Substitutions in a nanobody designed against a drug:proton antiporter

The starting design is a 115-residue nanobody (VHH) directed at a protein from Alphaproteobacteria annotated as a drug:proton antiporter, of which the sequence here may be one domain. Its CDR2 loop lies along a target helix, while CDR1 and CDR3 reach a neighboring strand. All structures and binding effects described here, however plausible, are computed rather than measured.

Target sequence: MSLSISVTEDLETCFALRHQVFVEEQGVPVEEEQDALDGSATHLLALQDGVPVGTARIVFNGNTAKIGRVCVLSSTRGTGLGAKLIEAAVDAARARPGVTKAKLGAQIHALGFYEKLGFTAFGPVYDDAGIDHRDMVRDFT

Starting design: QLQLVESGGGLVQAGGSMRLSCAASRNIEFYYVGWHRQAPGKQRELVAKILLTYTTYADSVKGRFTISRDNTKNTVYLQMNSLKVEDTAVYYCAAYDFAEKREYWGQGTQVTVSS

A model of the two together, with the target as the first chain:
Amino acid sequence: MSLSISVTEDLETCFALRHQVFVEEQGVPVEEEQDALDGSATHLLALQDGVPVGTARIVFNGNTAKIGRVCVLSSTRGTGLGAKLIEAAVDAARARPGVTKAKLGAQIHALGFYEKLGFTAFGPVYDDAGIDHRDMVRDFT
Amino acid sequence: QLQLVESGGGLVQAGGSMRLSCAASRNIEFYYVGWHRQAPGKQRELVAKILLTYTTYADSVKGRFTISRDNTKNTVYLQMNSLKVEDTAVYYCAAYDFAEKREYWGQGTQVTVSS
């Protein structure tokens, strides 16, 4: 089995993966899933044996990379793919001149997962789509 | 090796409806599947496509056409409503296999919309 994770310009495949996970599985309203940032963001695509299985989005603002829209197909969960996808997003962010940190919003039950990936929680708990979250940051400096 | 067979074409009155089927010879669940059409004297154009549950449409057919799939039958459909004379074309099914990096095409089915 081969796994490839890379920056892609194939937005439609990324959108298909996000639609499957966020809209169909999680019930995110279709009109809220895509937004105006998608056109200028950096997108990652994970292929397993050539088949699309996961994606992430990076939005850059100043010295910060906001990682979001992270999803993998249900058949690939529990395989370490999510961790590899986040590390690939961090690597892409570190490669951008002037970027010194990555941020994400984590579901409360996933804080430990991101802590093992070098992220630290900060700020208050907040609700997003009916699930409690906290922001997390990984500082490159 | 993958075979795609379109069916359901024919003659229909303007304002009418028609459903096209694209039957695949094997499982196409993870293929990027689309309907294309070619009218006389025109280049072939994408009409609709589907990957997993995500669908996209050409502007000229939005709100009138619906692409769908039934993976238990290895079949992709194009439901065409409110048909217009300009929808007259040969309709082709195409499926892209990400693993082989290959695109497969059917032989097409004629749709003729009369006024």

Numbering is sequential along each chain and follows no antibody scheme. At one end of the helix, target E12 forms a salt bridge with binder K49 and a hydrogen bond with binder Y32. Binder L51, Y54 and T53 cover the helix from target T13 to E24. On the strand, binder F30 rests against target V51 and binder F98 against target P52. Each round makes a substitution in the baseline, the best binder design so far.

Round 1 tests L52I in CDR2, where the leucine only grazes target A16, L17, Q20 and L73. With L52I in place, the binder is predicted to underperform the baseline. The variant cannot be placed on the target with confidence, so its contacts are unknown. Isoleucine branches closer to the backbone than leucine and may disturb the shape of the loop.

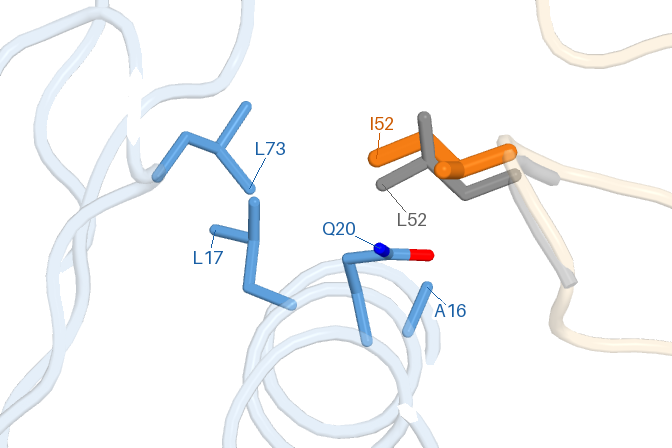
L52I is shown near target A16, L17, Q20 and L73, with the old side chain in gray, the new one in orange and target residues in blue. These views use one predicted model apiece and draw its polar contacts as dashes; only those that persist from model to model count as bonds in the text.

Round 2 tests T53S in CDR2, where the threonine hydrogen-bonds to target H19 and Q20 and lies against E24. T53S is evaluated for its effect on binding, and the computed call is neutral. Serine retains the hydroxyl group, the bond to Q20 and the contact with E24, which suggests that the lost methyl group and H19 bond contribute little. The baseline keeps threonine.

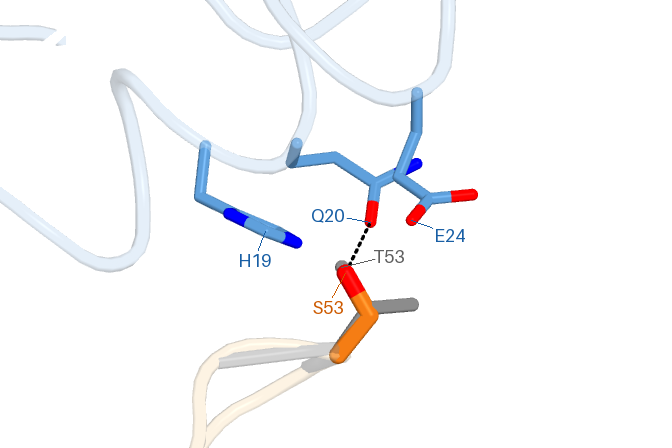
T53S is shown with target H19, Q20 and E24.

Round 3 introduces Y54H. This CDR2 tyrosine covers target F15, A16 and H19 and hydrogen-bonds to Q34 in a target loop. The modelled interaction of the Y54H variant loses strength against the baseline. Histidine still meets A16 and H19 but not F15 or Q34, and target E12 loses its hydrogen bond with binder Y32 and its salt bridge with binder K49. The smaller, more polar ring probably spans this site less well and may let the binder shift.

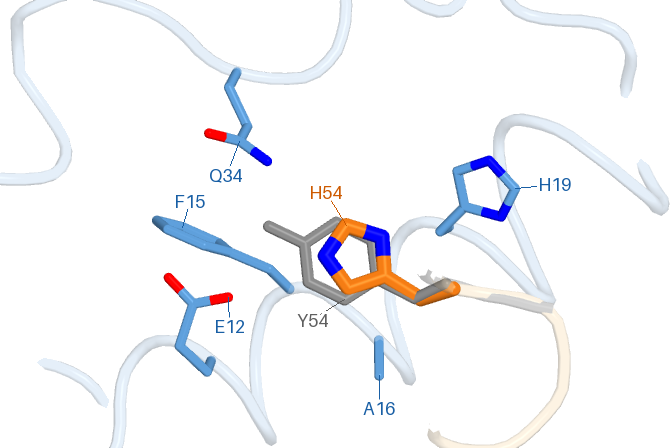
Y54H is shown with target E12, F15, A16, H19 and Q34.

Round 4 tests F98V in CDR3, where the phenylalanine sits against target P52. Judged against the baseline, F98V confers diminished predicted binding. Valine still touches P52, and binder A99 now meets target G50. However, binder Y32 trades its original bond with target E12 for one to that residue's backbone, and binder T53 loses its bond to target H19. A flat aromatic ring likely covers proline better than valine can.

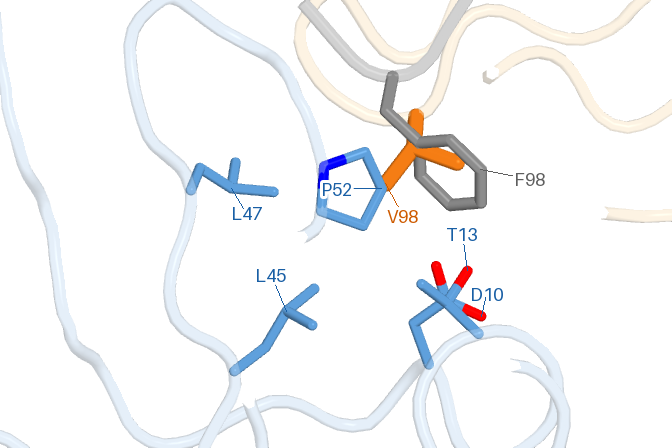
F98V is shown with target D10, T13, L45, L47 and P52, with the old binder laid onto the new pose.

Round 5 introduces L51I in CDR2, replacing a leucine that contacts target T13 and A16. With L51I in place, the binder is predicted to underperform the baseline by a wide margin. No reliable bound arrangement emerges. Since the two side chains are alike in size and hydrophobicity, the likely cause is shape, either in the fit against the helix or within the binder itself.

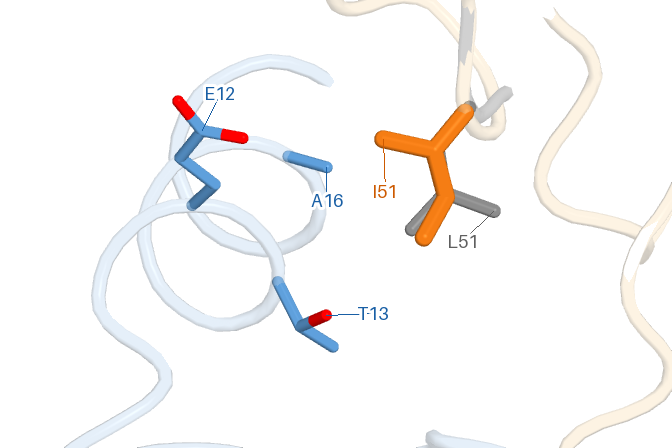
L51I is shown with target E12, T13 and A16, with the variant laid onto the earlier design's pose.

Round 6 tests T56L, at a CDR2 threonine that makes no consistent contact with the target. When T56L is evaluated for its effect on binding, the prediction is favorable. Leucine reaches target E12, probably adding nonpolar contact along the carbon portion of the glutamate while leaving its charged end to binder K49. T56L is carried forward as the new baseline.

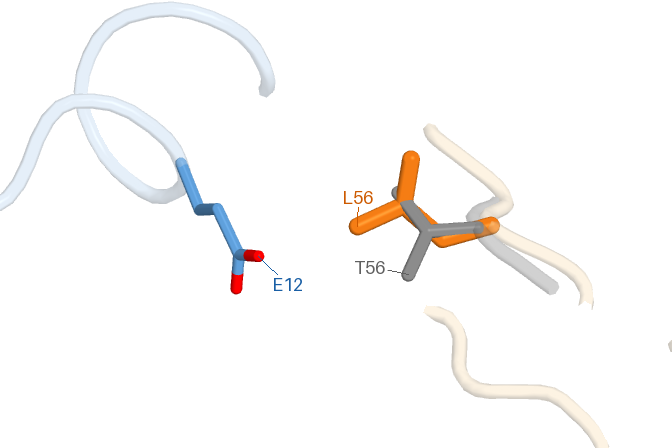
T56L is shown with target E12.

Round 7 introduces F30W in CDR1, where the phenylalanine rests on target V51. The modelled interaction of the F30W variant loses a great deal of strength against the baseline. The variant's position on the target is uncertain, so no new contacts can be assigned. The larger indole ring may not fit the space beside the strand.

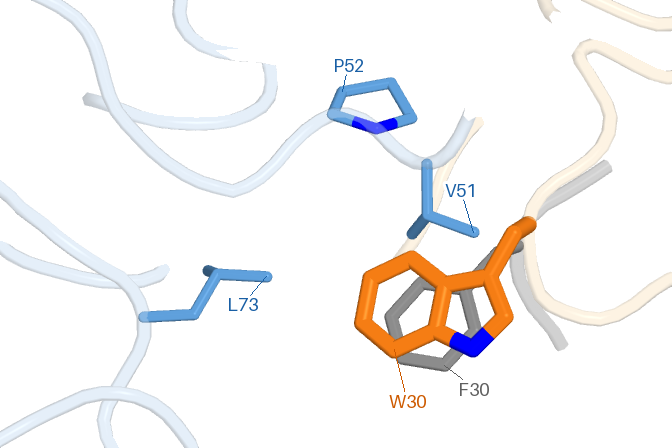
F30W is shown with target V51, P52 and L73.

Round 8 tests Y54L, again replacing the tyrosine that contacts target F15, A16 and H19 and bonds to Q34. Judged against the baseline, Y54L confers greatly diminished predicted binding. No dependable model of the complex results. Leucine has neither ring nor hydroxyl, and together with Y54H this suggests that the site favors the full reach and hydrogen-bonding tip of tyrosine.

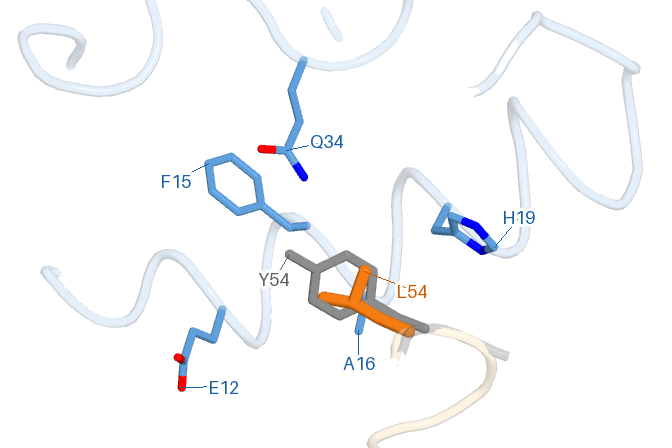
Y54L is shown with target E12, F15, A16, H19 and Q34.

Round 9 introduces A99L in CDR3, where the alanine lightly brushes target loop residues D49 and G50. With A99L in place, the binder is expected to underperform the baseline. Leucine does settle against G50, so added contact is not in itself a benefit. A bulky side chain may hinder a close approach to this loop.

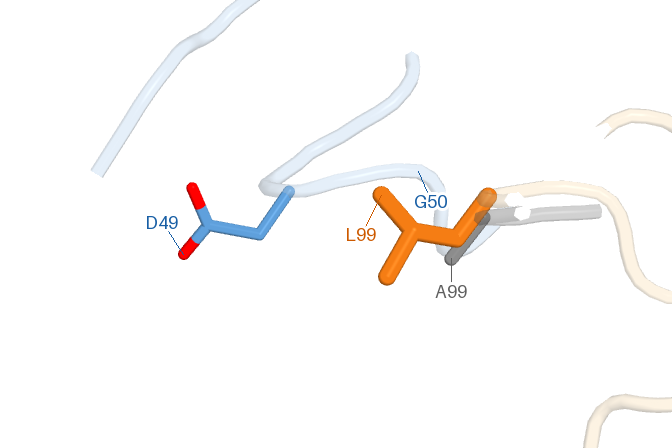
A99L is shown with target D49 and G50.

Round 10 repeats L52I, now on the T56L baseline, in which binder L52 lies against target Q20. The substitution is evaluated for its effect on binding, and the computed call is strongly unfavorable. Isoleucine also meets Q20, so the contacts do not explain the loss. Its poor showing in both backgrounds is consistent with a loop that tolerates branching near the backbone badly at this position.

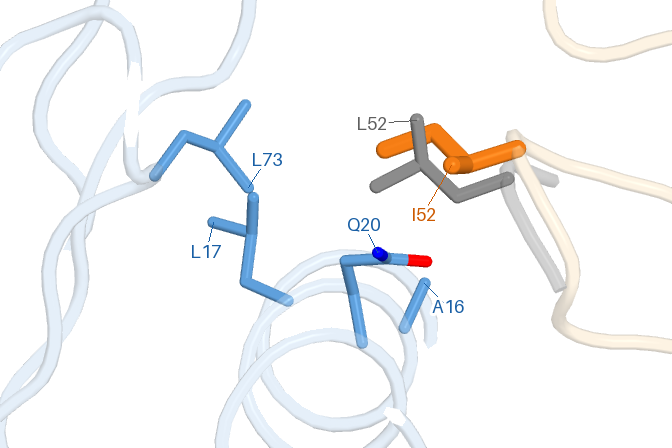
L52I is shown with target A16, L17, Q20 and L73.

Round 11 tests A99T, at the alanine that skims target D49 and G50. The predicted interaction of the A99T variant loses strength against the baseline. Threonine makes the same marginal contacts, which leave the result unexplained. Since both a polar and a nonpolar enlargement fare worse, small size is probably what suits this position.

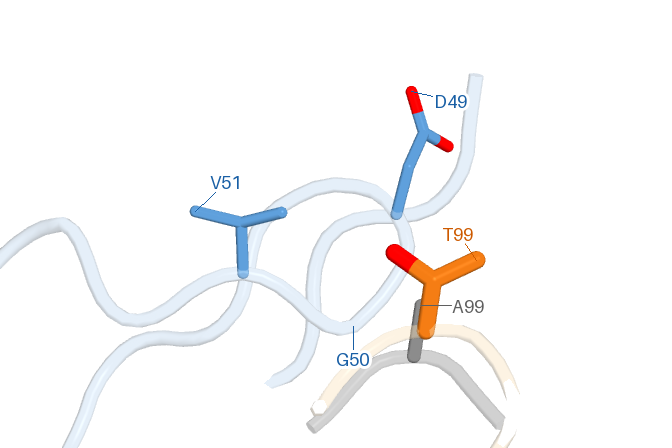
A99T is shown with target D49, G50 and V51.

Round 12 introduces K49N in CDR2, replacing the lysine that forms a salt bridge with target E12. Judged against the baseline, K49N confers sharply diminished binding in the model. Asparagine has no lasting contact with the target, and binder L52 comes away from target Q20. Being shorter and uncharged, asparagine cannot reproduce the ion pair, which likely helps hold CDR2 on the helix.

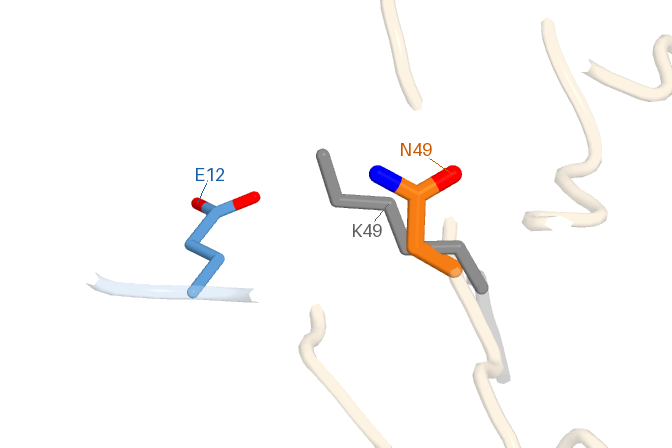
K49N is shown with target E12.

Round 13 tests Y31F, at a CDR1 tyrosine with no persistent target contact. With Y31F in place, the binder is predicted to outperform the baseline. Phenylalanine does not engage the target either, so the contacts give no reason for the gain. Removing the hydroxyl may act indirectly on the conformation of CDR1. The baseline becomes Y31F+T56L.

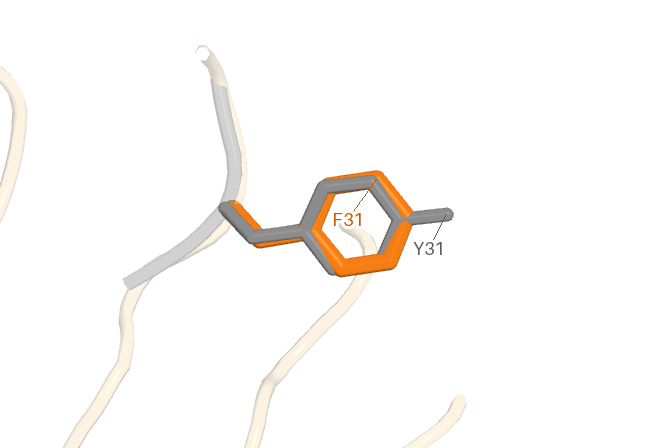
Y31F is shown with no target residue close enough to be drawn.

Round 14 introduces Y32W in CDR1, where the tyrosine lies against target E12 and hydrogen-bonds to it. On evaluation of its effect on binding, the prediction for Y32W is strongly favorable. Tryptophan stays against E12 but bonds to target T13 instead. Binder A99 gains a backbone-to-backbone hydrogen bond with target G50, while binder L52 loses contact with target L17 and binder T53 its bond to target H19. The indole, with its broad face and NH donor, probably fits the end of the helix better and may seat CDR3 closer to the target loop. The baseline becomes Y31F+Y32W+T56L.

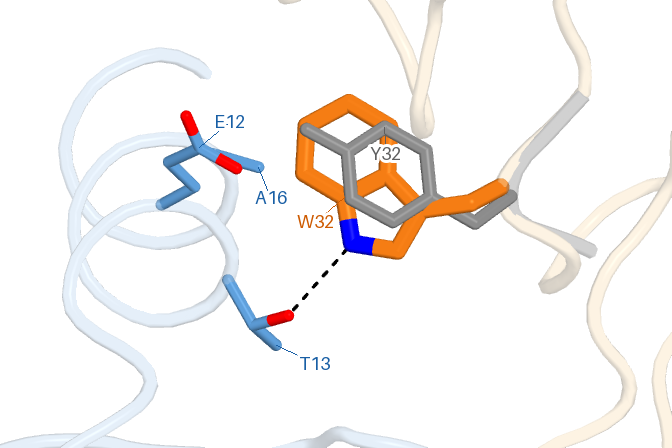
Y32W is shown with target E12, T13 and A16.

Round 15 repeats T53S on this baseline, where the threonine bonds to target Q20 and touches E24. The modelled interaction of the T53S variant keeps about the strength of the baseline. Serine preserves both contacts, and binder W32 gains packing against target T13 with no evident benefit. The methyl group again appears dispensable, and the baseline is unchanged.

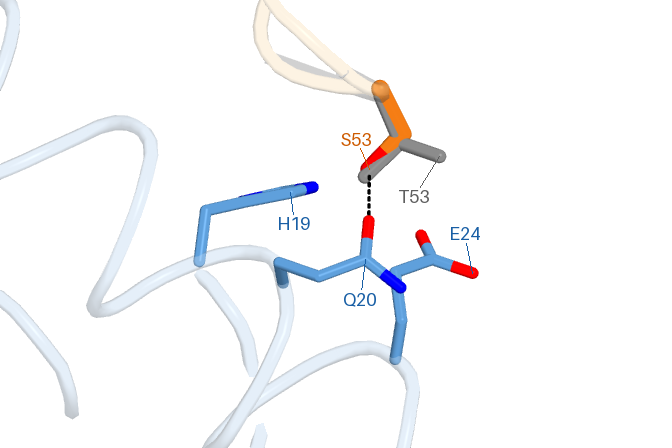
T53S is shown with target H19, Q20 and E24.

Round 16 tests T53H, replacing the same threonine beside target Q20 and E24. Judged against the baseline, T53H confers essentially no change in predicted binding. Histidine also bonds to Q20 and rests against E24, which suggests that hydrogen-bonding ability matters more here than size. Threonine is retained.

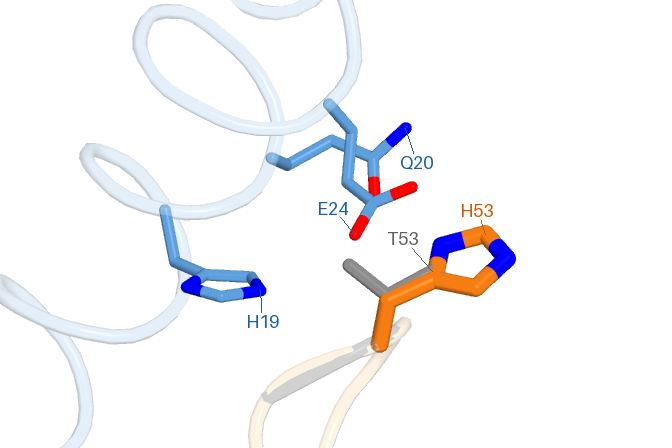
T53H is shown with target H19, Q20 and E24.

The best design of the series is Y31F+Y32W+T56L. Its predicted binding is far better than that of the starting design, and its interface is modelled with confidence.

Final design: QLQLVESGGGLVQAGGSMRLSCAASRNIEFFWVGWHRQAPGKQRELVAKILLTYTLYADSVKGRFTISRDNTKNTVYLQMNSLKVEDTAVYYCAAYDFAEKREYWGQGTQVTVSS

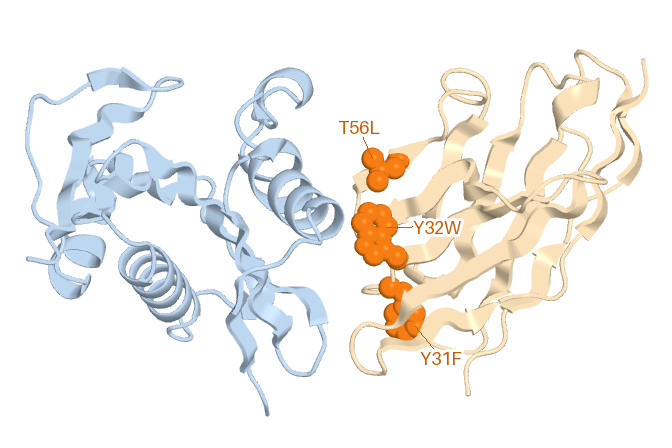
The whole final complex is shown with the target in pale blue, the binder in pale orange and the side chains that differ from the start as orange spheres.

The predictions favor a binder that surrounds target E12 and T13 with complementary side chains. A lysine at binder position 49 pairs with the glutamate, a leucine at 56 lies against it, and a tryptophan at 32 covers it while bonding to T13. Farther along the helix, they favor leucines at binder positions 51 and 52, the first against target T13 and A16 and the second against Q20, and a tyrosine at 54 that spans target F15, A16 and H19 and reaches Q34. Binder position 53 is more permissive, with threonine, serine and histidine all bonding to target Q20 and ranking about equally.

At the target strand and its adjoining loop, the predictions favor phenylalanines at binder positions 30 and 98, the first against target V51 and L73 and the second against P52 and T13. They also favor a small alanine at 99, whose backbone bonds to target G50 in the final design. Phenylalanine is preferred to tyrosine at binder position 31, although neither holds a contact with the target. The changes they disfavor are loss of the charged side chain at 49, isoleucine at 51 or 52, smaller replacements for the aromatic residues at 54 and 98, and added bulk at 30 or 99.